Interviewer: The surface this nanobody covers is mostly helical, with charged side chains surrounding a few aromatic ones. It belongs to a DNA alkylation repair enzyme from Marinilabilia.

The target sequence is: MKFFTVQPEIDRQIESVMRRIRNLKDGETADLMKESGARYRQNYGVSVVYLRKIAGDFPKSEALASRLWAREIRETMILATMLVDFESLPEESLNEWGQMLHTIELSEQIGRNLLSGEKVSPQFLIDWLRSEQVYAKYAAAMGIGWRLRLVGGDSFSELPDLMDEFRAMASDPQMMRAAGFALKMAGRYSSFKELIFNSVKEWTKDDNVCISETGKDVVFELEAFM

The starting binder is: QVQLVESGGGLVQAGGSLRLSCAASGRTSSLKAMGWFRQAQGKEREFVATINLRDGSTYYTNSVKGRFTISRDDATNTVYLQMNSLKPEDTAIYYCAASSFWFESDPEESFEDDYWGQGTQVTVSS

Here is the predicted structure of the unmutated complex.
């Protein structure tokens, strides 16, 4: 259980955020998400597009983000990833957030909004990619892919050394799409393309269907640029 | 290397219907998502609807839910937007988009760096 000191301005901001979420509630969408296996303590069904608009009306604040995260509501957890910069959050706290990840959706959002940042050390991402927590591995791969997409090919030069980690993710139907995303983003750059292509071409004949399908998807995309 | 061609736009009275089509050609087997965006005069382009080409899941902006339906024909690589109960506010240039990525949390983010059609005008008169 996490206790927070009383901060009236932060409490007012949280109340304002909750009011915005409730006004946009989509019970039908929330029910469809439950049926698909996405399990949150509470889910208002608000699309991420509207959550980004809500986030735009509040300043980035570790205090606000930490409280929103601790509420364990789908919408407040996603908003928390939008309302704090990586460097403002202690690594211990962010590692705790990583252990709390429990959906692909949330893993995509933390990867995009926090882990893609230029100030995220490569070793931090590598540690998550090597963890036993499936969703933290997913989030790290998404962060690497988004970082390559948003910053450039030299923003994660360590990627070629992680091909075994990506292959392991590709063997698992829960994680294969995140591995594919990171490899496709890297393969857009001449510095990685040939190495990635040669590595994943071997995957296309693997007995594991998830590995072979990931390999085919990546090979097919990279061939479009050759 | 993927080309998108929209059709089906035109002038229609409020309350009427139109069906837009988007035919994809070229290296289409890598596509994971297709969708529709629109841009009214003087406004930014906005998301309308998307369909996941793997599992057929659909997503809509709130202003069109219940009125618009996105669908696909895998045999012809064509995506449709059935627009019913049209309002003057729906007047815009409608653009088809396609992507080799699909994000579960934010499907509309799939399209920013990928393929776009030239657009088709839809005008809804009062």
């Amino acid at each position: 259980m996490k206790f927070f000191t009383v901060q009236p301005e932060i409490d007012r901001q949280i109340e304002s955020v909750m009011r915005r979420i409730r006004n946009l509630k989509d019970g039908e969408t929330a029910d469809l998400m439950k049926e698909s296996g996405a399990r949150y303590r509470q889910n208002y069904g608000v699309s991420v597009v509207y959550l980004r608009k809500i986030a735009g009306d509040f300043p980035k604040s570790e205090a606000l983000a930490s409280r929103l995260w601790a509420r364990e509501i789908r919408e407040t957890m996603i908003l928390a990833t939008m309302l704090v910069d990586f460097e403002s959050l202690p690594e211990e706290s962010l590692n705790e957030w990583g252990q709390m990840l429990h959906t692909i959706e949330l893993s995509e959002q933390i990867g995009r909004n926090l882990l893609s940042g230029e100030k995220v050390s490569p070793q931090f991402l590598i540690d998550w990619l090597r963890s036993e927590q499936v969703y933290a591995k997913y989030a790290a791969a998404m962060g690497i892919g988004w970082r390559l997409r948003l910053v450039g090919g030299d923003s994660f030069s360590e990627l070629p050394d992680l091909m075994d980690e990506f292959r392991a993710m590709a063997s698992d139907p829960q994680m294969m799409r995140a591995a594919g995303f990171a490899l496709k983003m890297a393969g857009r750059y001449s510095s990685f393309k040939e190495l990635i292509f040669n590595s994943v071409k071997e995957w296309t004949k693997d007995d594991n269907v998830c590995i072979s399908e990931t390999g085919k998807d990546v090979v097919f995309e990279l061939e479009a640029f050759m | 290397q993927v080309q998108l061609v929209e059709s089906g736009g035109g002038l229609v009275q409020a309350g009427g219907s139109l069906r837009l089509s988007c035919a994809a050609s070229g290296r289409t087997s890598s596509l994971k998502a297709m969708g529709w965006f629109r841009q009214a005069q003087g406004k930014e382009r906005e998301f309308v609807a998307t369909i996941n080409l793997r599992d057929g899941s659909t997503y809509y902006t709130n202003s069109v839910k219940g009125r618009f339906t996105i669908s696909r024909d895998d045999a012809t690589n064509t995506v449709y937007l059935q627009m019913n109960s049209l309002k003057p506010e729906d007047t815009a240039i409608y653009y088809c988009a396609a992507s080799s990525f699909w994000f579960e949390s934010d499907p509309e983010e799939s399209f920013e760096d990928d393929y776009w059609g030239q657009g088709t005008q839809v005008t809804v008169s009062s």

Designer: All structures and effects here come from computation, not experiment. Each trial is compared with the parent, the best design so far.

Interviewer: Take R27F/S100R/E108M. In the binder's CDR1, Arg27 touches target Phe220 and Ala224. In CDR3, Ser100 hydrogen-bonds to target Lys184 and Glu221, and Glu108 rests against target Val49. Could these mutations cost the binder some grip?

Designer: Yes, the predicted grip loosens sharply. No reliable bound arrangement emerges, so contacts cannot tell us which mutation is responsible.

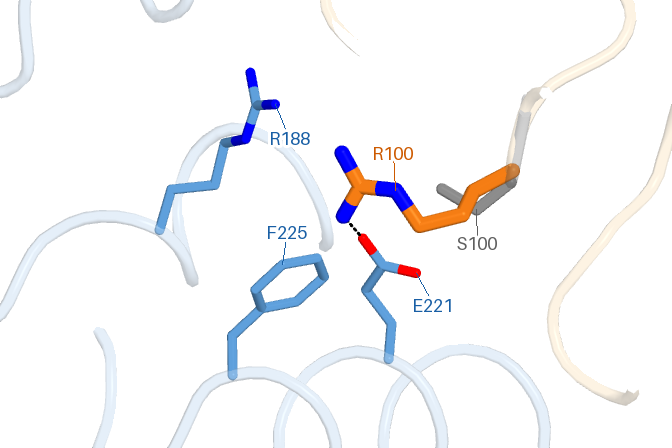
S100R is shown near target Arg188, Glu221 and Phe225, with the old side chain gray, the new one orange and target residues blue. Here and below, any dashes link polar atoms that lie close in one sampled model; the text goes by what most predictions agree on, which may be fewer bonds.

Interviewer: Binder Glu109, in CDR3, forms a salt bridge with target Arg112. Is E109K a good idea or a bad one?

Designer: A bad one; predicted binding drops steeply, and the binder cannot be placed with confidence. Reversing the charge probably turns attraction to that arginine into repulsion.

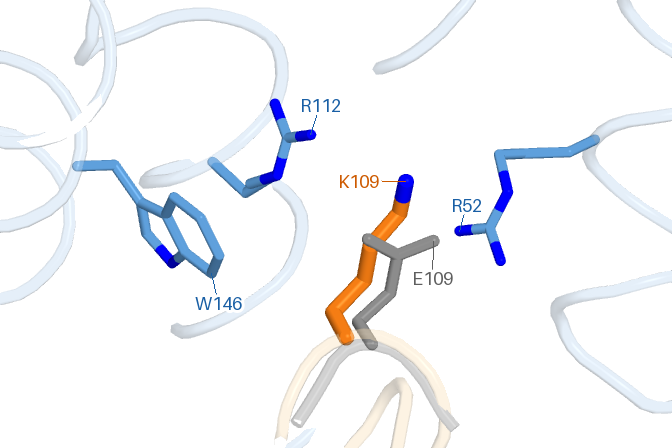
E109K is shown with target Arg52, Arg112 and Trp146.

Interviewer: Nearby, binder Asp106 touches target Val48 and pairs with Arg52. Would you keep D106N or drop it?

Designer: Drop it; modelled binding suffers. Asparagine retains the Val48 contact but lacks the charge for a salt bridge. Binder Glu109 picks up target Arg52, apparently without making up the loss.

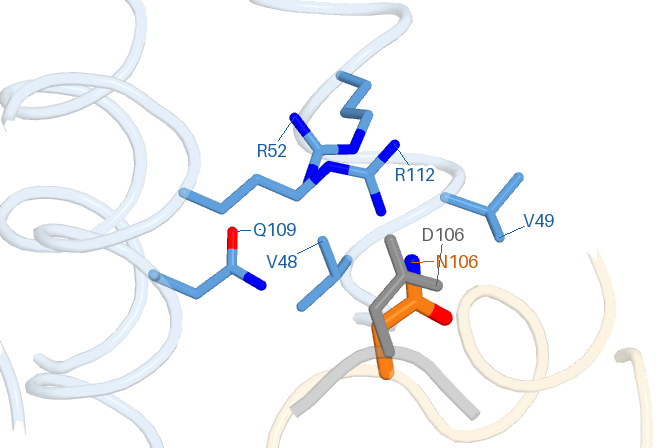
D106N is shown with target Val48, Val49, Arg52, Gln109 and Arg112.

Interviewer: In CDR1, Ser30 lies against target Phe220. Is S30R a gain, a loss or neutral?

Designer: A large predicted gain, making this the new parent. Arginine keeps the Phe220 contact, lies along target Lys216 and Asp217, and forms salt bridges with Glu213 and Asp217. The longer side chain probably helps by reaching more of this helix, although binder Arg27 and Ser29 lose some packing.

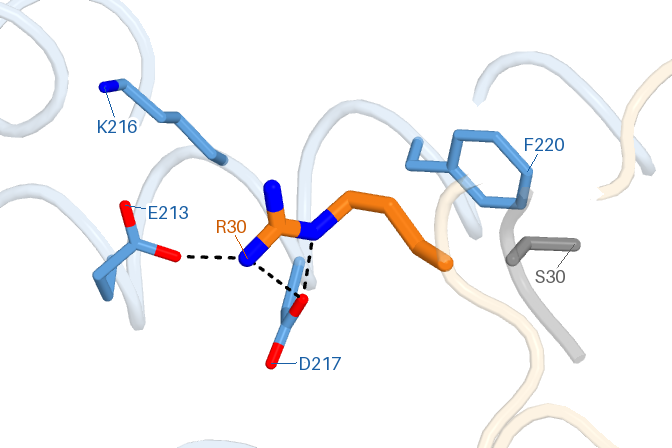
S30R is shown with target Glu213, Lys216, Asp217 and Phe220.

Interviewer: In this parent's CDR3, Glu112 pairs with target Arg149. Would binding be better or worse after E112D?

Designer: Better, by prediction, so it is carried forward. Aspartate pairs with target Arg188 instead, while binder Asp113 loses its bridge to Arg149 and framework Asn62 gains a hydrogen bond to target Tyr50. The charge is unchanged, so the shorter acid may simply suit the local geometry.

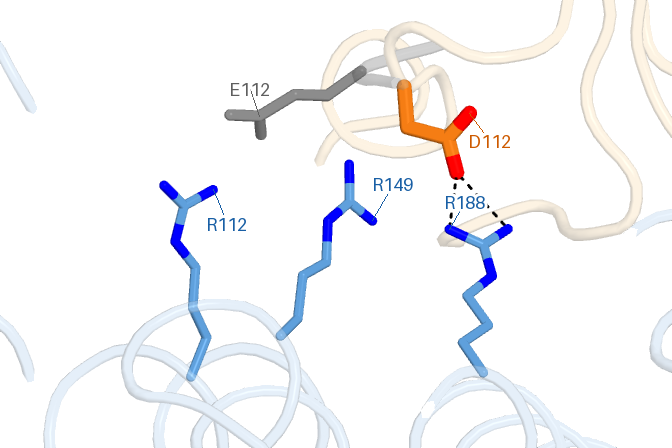
E112D is shown with target Arg112, Arg149 and Arg188.

Interviewer: Tyr115, at the end of CDR3, only grazes target Glu221, Ala224 and Phe225. Could Y115A loosen the grip?

Designer: No, the computed grip stays about as before, and the parent stands. Alanine makes no lasting contact, suggesting that the ring contributes little.

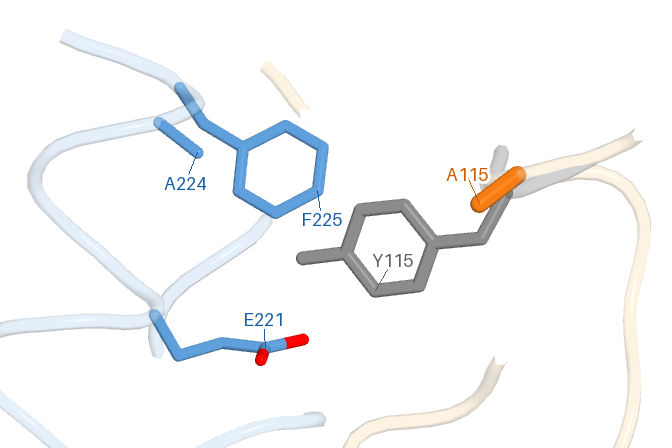
Y115A is shown with target Glu221, Ala224 and Phe225.

Interviewer: Its neighbor Asp114 forms a salt bridge with target Arg188 and touches Phe225. D114I: good idea or bad?

Designer: Neither, really. Predicted binding holds steady, so aspartate stays. Isoleucine gives up the bridge but still meets Phe225. Either that bridge is worth little, or nonpolar packing compensates.

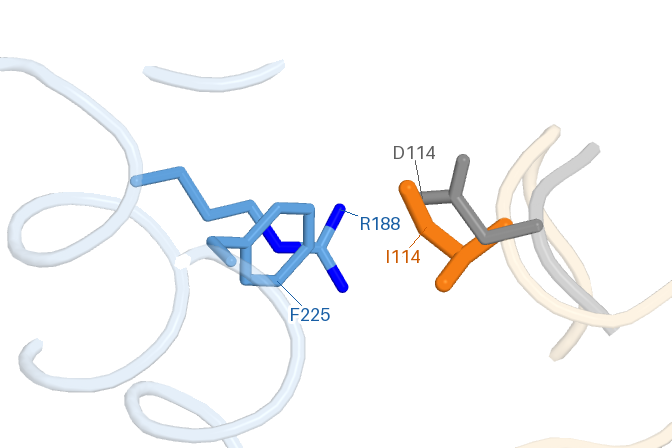
D114I is shown with target Arg188 and Phe225.

Interviewer: Ser105 in CDR3 sits against target Glu105 and Gln109, hydrogen-bonding to Gln109 and the target's Glu108. Keep S105T or drop it?

Designer: Drop it; predicted binding suffers badly. Threonine retains only the Glu105 contact, and the hydrogen bonds disappear. It still has a hydroxyl, but its extra methyl probably crowds the site and pushes the loop out of bonding position.

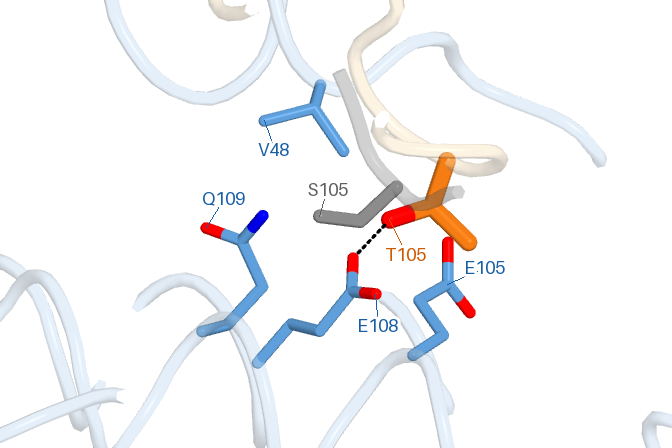
S105T is shown with target Val48, Glu105, Glu108 and Gln109.

Interviewer: Binder Arg30 bridges to target Glu213 and Asp217 and also touches Lys216 and Phe220. How would you label R30Y: gain, loss or neutral?

Designer: Neutral in the predictions, so arginine remains. Tyrosine covers the same stretch and hydrogen-bonds to Glu213. Since it does about as well without salt bridges, reach and packing seem more important here than positive charge.

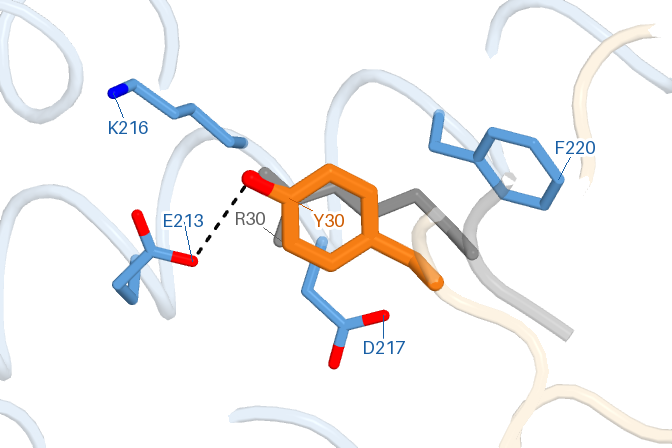
R30Y is shown with target Glu213, Lys216, Asp217 and Phe220.

Interviewer: Consider F101W/F111Y/D112T, all in CDR3. Phe101 contacts target Arg177 and Phe181, the Phe111 backbone hydrogen-bonds to target Arg149, and Asp112 pairs with target Arg188. Better or worse?

Designer: Worse, as modelled. Trp101 keeps only Phe181, Tyr111 has no stable contact, and Thr112 just brushes Arg149, which binder Asp113 now pairs with. Losing the acid at 112 could matter, but these mutations cannot be separated.

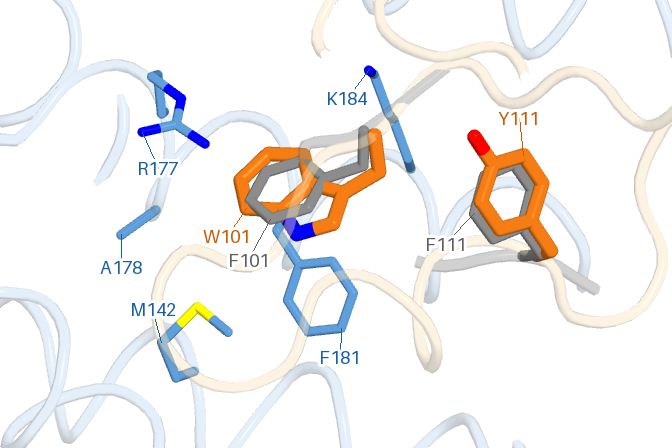
F101W/F111Y is shown with target Met142, Arg177, Ala178, Phe181 and Lys184.

Interviewer: Binder Arg27 now touches target Phe220 and pairs with Glu223. Binder Phe101 meets target Arg177 and Phe181, and Phe103, also in CDR3, nestles among target Glu108, Met142, Trp146 and Phe181. Could R27L/F101Y/F103Y cost some grip?

Designer: Yes, the expected grip is far looser. Leu27 keeps Phe220 but loses the salt bridge, and Tyr101 merely skims target Lys184. Tyr103 retains the nonpolar contacts and hydrogen-bonds to target Arg149. Added hydroxyls may suit this greasy patch poorly, though no single mutation can be blamed.

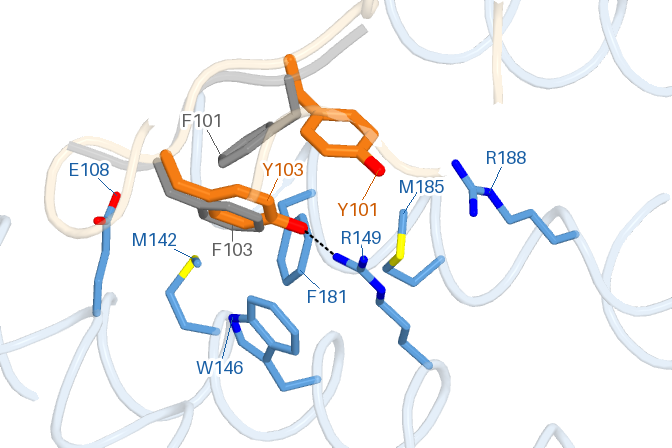
F101Y/F103Y is shown with target residues including Met142, Trp146, Arg149 and Phe181.

Interviewer: Binder Ser100 bonds to target Lys184 and Glu221, Phe103 occupies that greasy patch, and Asp114 meets target Arg188 and Phe225. Is S100N/F103G/D114M a good idea or a bad one?

Designer: A bad one; computed binding falls sharply, leaving no trustworthy placement. Glycine removes the ring and makes the loop more flexible, a plausible cause, but the other mutations may contribute.

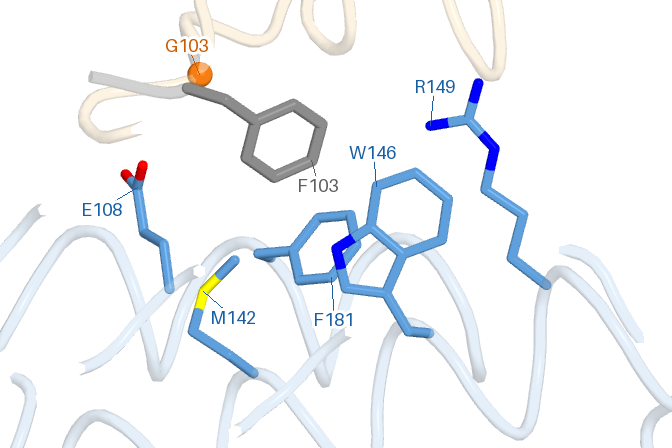
F103G, laid onto the parent's pose, is shown with target Glu108, Met142, Trp146, Arg149 and Phe181.

Interviewer: Ala33 in CDR1 has no persistent target contact, binder Phe101 leans on target Arg177 and Phe181, and binder Tyr115 grazes the target's C-terminal end. Would you keep A33G/F101V/Y115A?

Designer: Keep it; predicted binding improves, and it becomes the parent. Val101 still touches Phe181, while Gly33 and Ala115 make no firm contact. In the framework, Lys65 gains a hydrogen bond to target Thr29, and Asn62 loses its bond to target Tyr50. These contacts don't clearly explain the gain. Y115A alone is neutral, which points toward the other mutations or the combination.

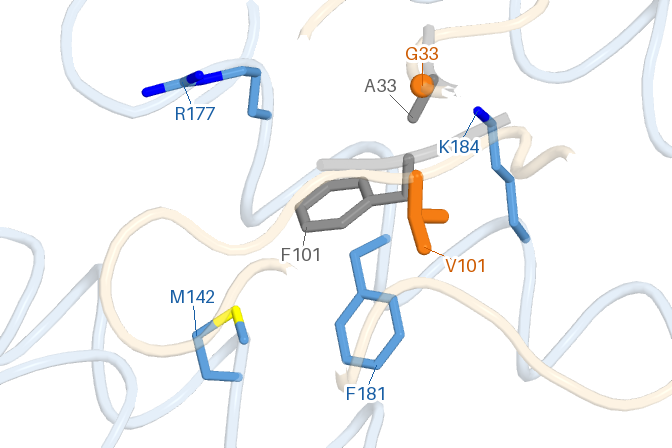
A33G/F101V is shown with target Met142, Arg177, Phe181 and Lys184.

Interviewer: Here binder Phe103 rests against target Met142, Trp146 and Phe181. Is F103I a gain, a loss or neutral?

Designer: A large predicted loss. Isoleucine reaches only Trp146, and binder Glu104 loses contact with target Ile104. Being hydrophobic is apparently not enough; the broad, flat ring seems necessary to span the patch.

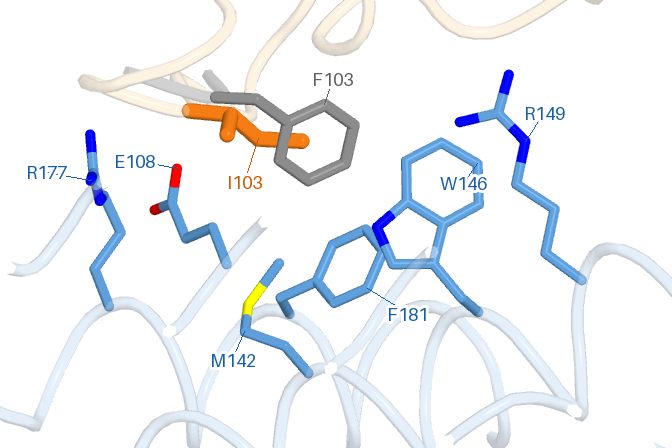
F103I is shown with target residues including Met142, Trp146 and Phe181.

Interviewer: Which design comes out best overall?

Designer: The one carrying S30R/A33G/F101V/E112D/Y115A. It is predicted to bind far better than the start, with a confidently modelled interface.

Its sequence is: QVQLVESGGGLVQAGGSLRLSCAASGRTSRLKGMGWFRQAQGKEREFVATINLRDGSTYYTNSVKGRFTISRDDATNTVYLQMNSLKPEDTAIYYCAASSVWFESDPEESFDDDAWGQGTQVTVSS

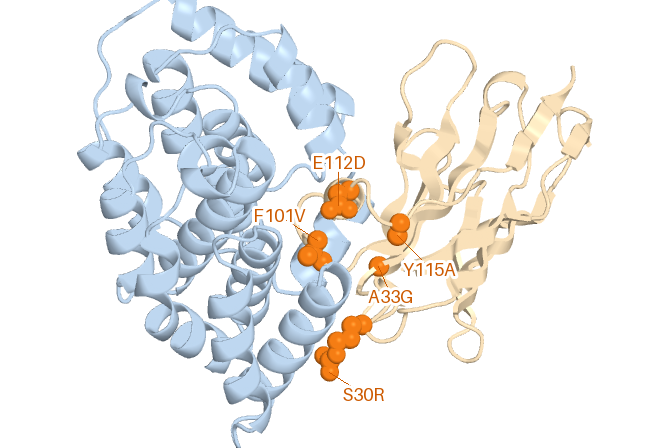
The final complex is shown with the target pale blue, the binder pale orange and side chains that differ from the start as orange spheres.

Interviewer: So what does this target want from a binder?

Designer: The predictions favor a closely fitted CDR3. That means phenylalanine at 103 across target Met142, Trp146 and Phe181, and a small serine at 105 bonding to target Glu108 and Gln109. They also favor acids facing the target's arginines: binder Asp106 at Arg52, Glu109 at Arg112, and the short Asp112 at Arg188. In CDR1, position 30 does best with a long side chain with a polar tip, arginine or tyrosine, along the target helix from Glu213 to Phe220.

Binder positions 114 and 115 look forgiving, and valine is acceptable at 101, at least alongside Gly33 and Ala115. The predictions argue against removing the charge at 106, reversing it at 109, adding a branch at 105, or trading the ring at 103 for a smaller aliphatic side chain.